The target is the MI domain of eukaryotic translation initiation factor 4G from Arabidopsis thaliana, a scaffold protein that helps bring ribosomes to mRNA. The site of interest combines parts of its helices with the neighboring loops, and the binder is a 115-residue nanobody.

Target sequence: QLENLSLSAIKEYYSARDENEIGMCMKDMNSPAYHPTMISLWVTDSFERKDKERDLLAKLLVNLVKSADNALNEVQLVKGFESVLKTLEDAVNDAPKAAEFLGRIFGKSVTEKVVTLTEIGRLIQ

Starting nanobody: QLQLVESGGGLVQAGGSMRLSCAASRNIIDYYVGWHRQAPGKQRELVAKIGISTTIYADSVKGRFTISRDNTKNTVYLQMNSLKVEDTAVYYCAAVDADNIWSYWGQGTQVTVSS

Numbering runs sequentially along each chain, with no antibody scheme applied. The site includes the target's loops S67 to N73 and K113 to T116, plus helical residues P32, H35, V65, K66 and E74 to Q76. All structures and binding effects here are computed predictions, and none has been measured in an experiment.

## D99V + N100E

The first mutant changes two adjacent residues in the nanobody's CDR3. The starting design has no reliable placement on the target, so neither has contacts to describe.

The mutant is a poorer predicted binder, and the starting sequence remains the working design. Its placement is also uncertain, leaving no structural explanation and no way to separate the two replacements.

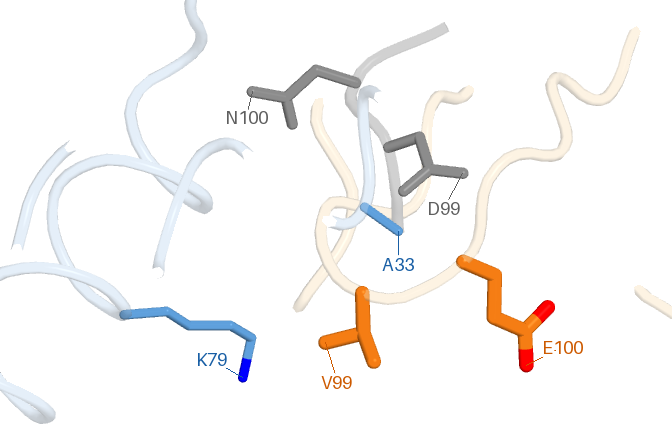
D99V + N100E near target A33 and K79, with the old binder overlaid on the new pose, old side chains in gray, new ones in orange and target residues in blue. In every panel, a dashed line is a polar contact in that particular model; a bond that most other predictions lack is treated as absent in the text.

## I56V

This replacement trims one carbon from I56 in CDR2, another residue whose contacts cannot be assigned.

Predicted binding is greatly improved, and the mutant becomes the working design. The nanobody now adopts a defined pose, with V56 resting against target K66. Lysine's long hydrocarbon stem is a reasonable partner for a nonpolar side chain, and valine may fit there more comfortably than isoleucine.

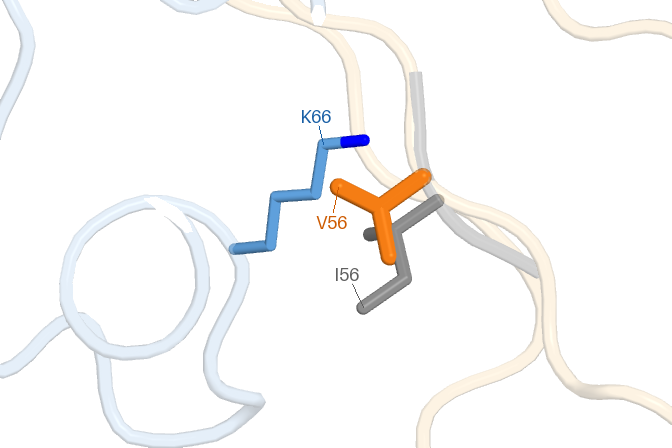
I56V beside target K66.

## D99G

Binder D99 only grazes target P32. Glycine removes both its side chain and its negative charge.

The replacement is predicted to be slightly beneficial and is kept. G99 makes no lasting contact with the target, so the small gain may come from a more flexible CDR3 or from shedding a charge that has no partner on the target.

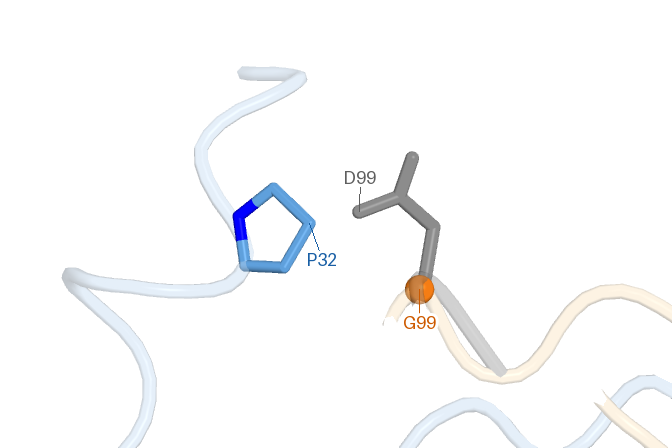
D99G with target P32.

## T54V + V96A

In CDR2, T54 hydrogen bonds to target E74 through both backbone and side chain, and also to the backbone of target K113. In CDR3, V96 makes only marginal contact with target N70.

Predicted affinity is higher, and both replacements carry forward. V54 keeps the backbone bond to E74 and trades the hydroxyl's bonds for packing against target K66 and E74. A96 still just brushes N70. Elsewhere, binder N100 gains a hydrogen bond to the backbone of target A71 and stops packing against N73. Nonpolar contact at 54 or reduced bulk at 96 could be responsible, but neither can be credited alone.

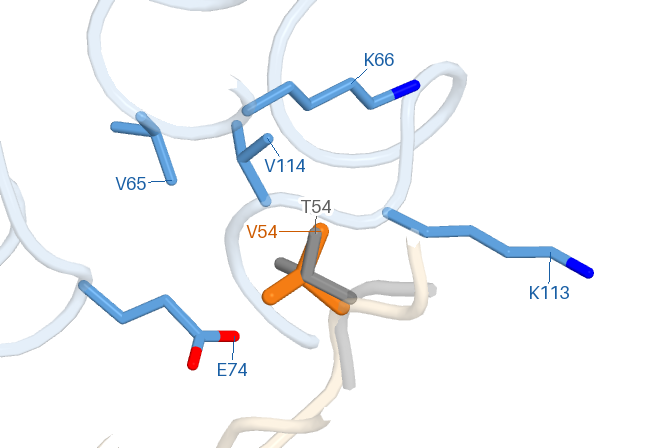
T54V among target V65, K66, E74, K113 and V114.

## Y32V

Y32 in CDR1 lies against target N70, N73 and E74 and hydrogen bonds to the backbones of V65 and E74. This mutant puts valine in its place.

Predicted binding is sharply reduced, so Y32 stays. The mutant has no dependable pose. Valine lacks both the broad ring and the hydroxyl, and the likely inference is that this combination helps anchor the nanobody.

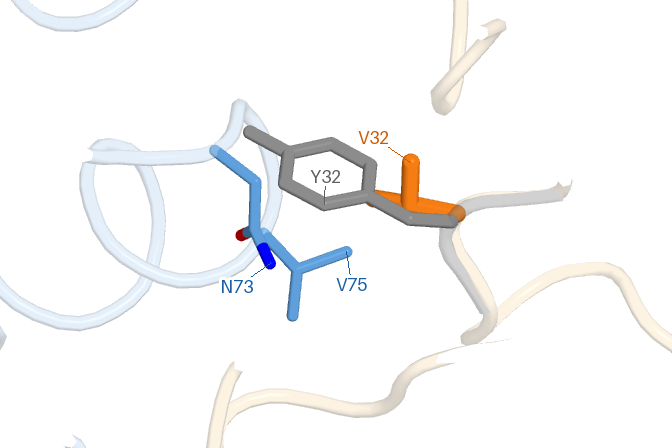
Y32V near target N73 and V75, with the old binder superimposed on the new pose.

## V56I

Binder V56, which packs against target K66, returns to isoleucine, now alongside G99, V54 and A96.

The reversal is predicted to diminish binding and is dropped. I56 still touches K66, but the surrounding interface shifts. Binder I52, S53 and V54 gain contacts with target V75, E119 and V114, respectively, while binder Y32 loses its packing against N70 and E74 and its bond to the E74 backbone. The extra carbon may nudge the nanobody away from its best fit, consistent with the earlier preference for valine.

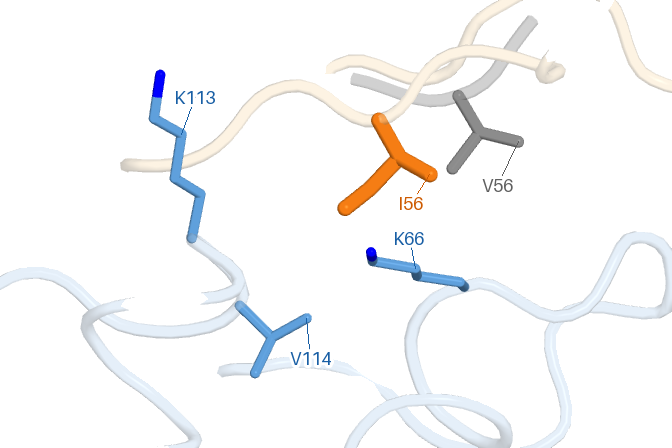
V56I with target K66, K113 and V114.

## W102Y

W102 in CDR3 packs against target N70 and hydrogen bonds to the backbone of target A68. Tyrosine offers a different aromatic ring with its own hydrogen bond donor.

This mutant is a poorer predicted binder, and the working design keeps tryptophan. Y102 retains the N70 packing but loses the A68 bond. Its hydroxyl probably cannot occupy the spot where tryptophan presents its ring NH.

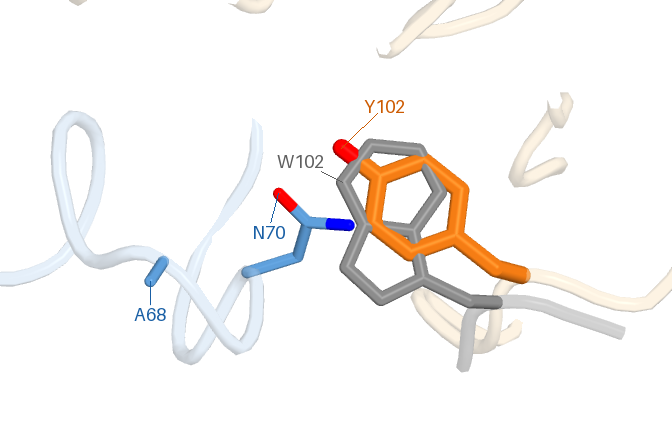
W102Y next to target A68 and N70.

## W102H

Histidine now replaces the same tryptophan, the partner of target A68 and N70. It is smaller, and it too can donate a hydrogen bond from a ring nitrogen.

The replacement is predicted to be strongly deleterious and is discarded. The nanobody can no longer be placed reliably, which suggests that a ring NH needs tryptophan's reach and surface to be useful here.

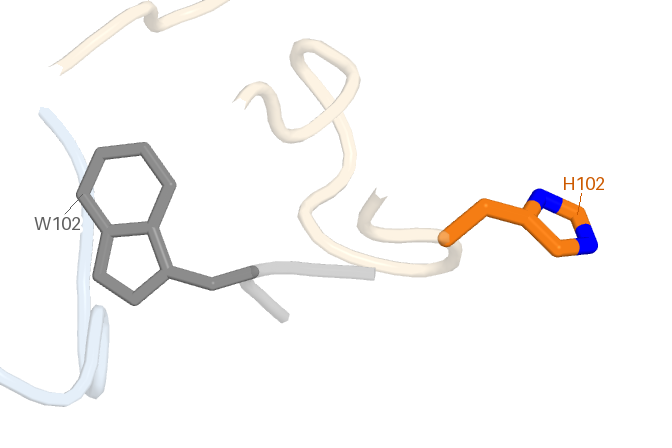
W102H with the old binder overlaid on the new pose and no target residue close enough to draw.

## I101T

I101 in CDR3 has no persistent contact with the target. Threonine preserves its branched shape while making it smaller and more polar.

The change is predicted to boost binding and joins the working design. T101 makes no steady contact either, and binder N100 loses its hydrogen bonds to target N73 and the A71 backbone. The contacts do not explain the gain, though a polar residue may better suit the loop's shape or its exposure to water.

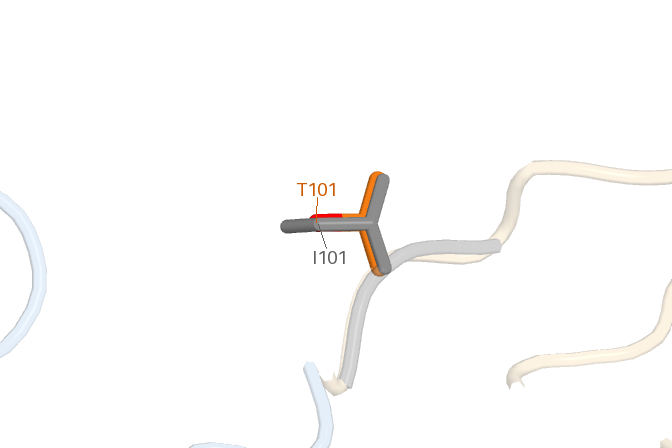
I101T, with no target residue near enough to be shown.

## A96T

Binder A96 sits at the very edge of contact with target N70. Threonine adds a methyl group and a hydroxyl.

Predicted affinity is lower, so alanine remains. T96 hardly touches N70 either, but other contacts rearrange. Binder Y32 exchanges its E74 contacts for bonds to the backbones of target V65 and L72, binder S53 loses its bond to target K113, and binder V54 picks up target V114. A branched side chain at 96 may disturb how the binding loops sit.

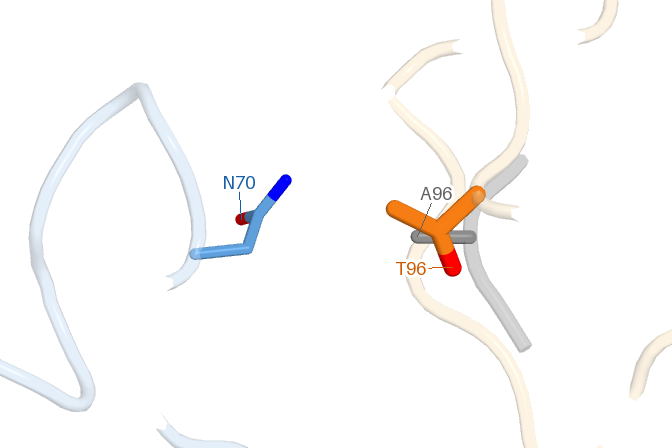
A96T with target N70.

## S53W

S53 in CDR2 hydrogen bonds to target E74 through backbone and side chain, and to the backbone of target K113. This mutant installs the much larger tryptophan.

Predicted binding is essentially unchanged, and the working design retains serine. W53 keeps the backbone bond to E74 and spreads across target E74, V78, V115, T116 and E119, while binder N100 regains its bonds to A71 and N73. The new contacts may simply offset the loss of serine's side-chain bonds. A larger footprint need not mean higher predicted affinity.

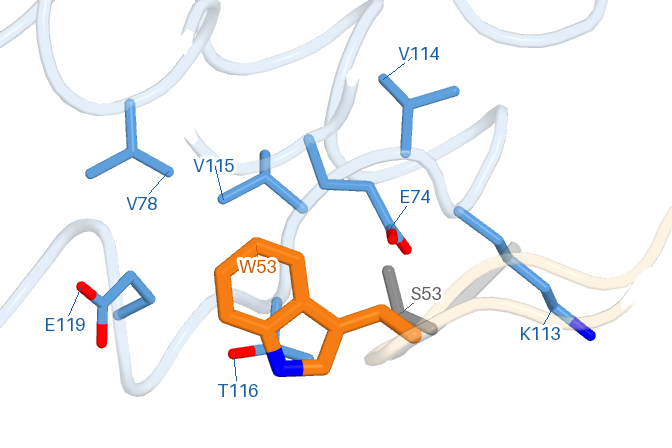
S53W amid target E74, V78, K113 to T116 and E119.

## W102N

Asparagine, with its short polar amide, takes the place of binder W102, which lies against target N70 and bonds to the A68 backbone.

Predicted affinity is much lower, and the working design holds on to tryptophan. The mutant's position on the target is uncertain. As with histidine, the side chain can donate a hydrogen bond but is probably too small to cover N70 and reach A68.

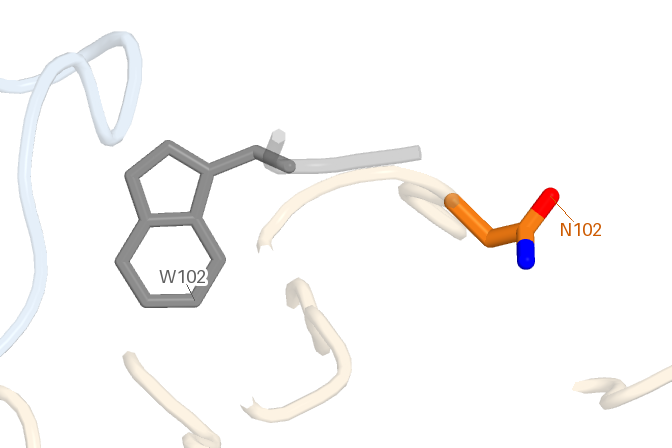
W102N with the old binder superimposed on the new pose and no target residue near enough to appear.

## W102Y alongside T101

With T101 now next door, tyrosine again replaces binder W102, which still packs against target N70 and bonds to the A68 backbone.

Predicted binding is reduced once more, and tryptophan stays. Y102 again keeps the packing without the bond. Binder Y32 and I52 gain contacts with target E74, while Y32 loses its packing against N70. The same result in two backgrounds strengthens the inference that the A68 bond matters.

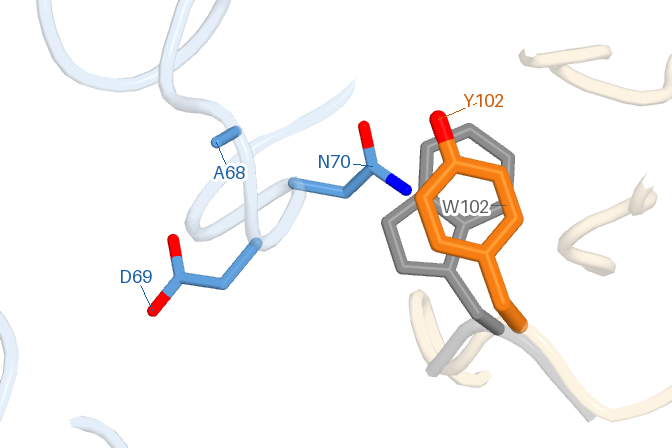
W102Y with target A68, D69 and N70.

## K49Q

K49 in CDR2 hydrogen bonds to target N70 and the backbones of V65 and S67, and lies against K66. Glutamine is also polar, but shorter and uncharged.

The mutant is a far poorer predicted binder and is set aside. No trustworthy pose remains. Lysine's charged tip can donate hydrogen bonds in several directions, which probably suits the backbone carbonyls exposed where the target's helix gives way to a loop. Glutamine is unlikely to reproduce that arrangement.

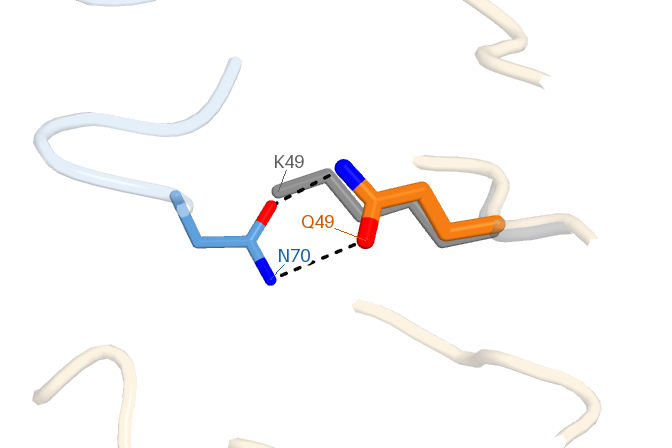
K49Q near target N70, with the old binder overlaid on the new pose.

## What the predictions favor

The best design overall carries T54V + I56V + V96A + D99G + I101T. It is a far better predicted binder than the starting nanobody and has a confidently modelled interface.

Final nanobody: QLQLVESGGGLVQAGGSMRLSCAASRNIIDYYVGWHRQAPGKQRELVAKIGISVTVYADSVKGRFTISRDNTKNTVYLQMNSLKVEDTAVYYCAAADAGNTWSYWGQGTQVTVSS

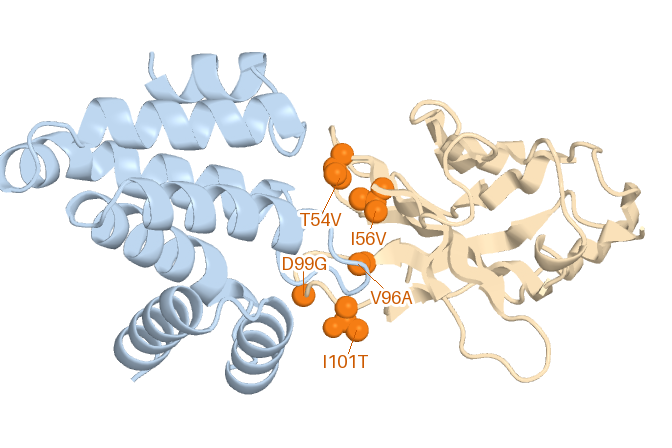
The final complex, with the target in pale blue, the binder in pale orange and the side chains that differ from the start as orange spheres.

The predictions favor a binder that grips the target from V65 to E74, with three anchors converging on N70. These are a tyrosine at binder position 32, a lysine at 49 and a tryptophan at 102, each combining packing with hydrogen bonding to the target's backbone. Around them, the backbone of binder residues 52 to 54 bonds to target E74, valines at 54 and 56 rest against target K66, binder N100 bonds to target N70 and Q76, and framework L46 touches target A68.

Where CDR3 makes little direct contact, the predictions lean toward smaller residues: alanine at 96, threonine at 101 and, slightly, glycine at 99. Binder position 53 accepts either serine or tryptophan. The changes to avoid are added bulk at 56 or 96 and, above all, smaller substitutes for Y32, K49 or W102.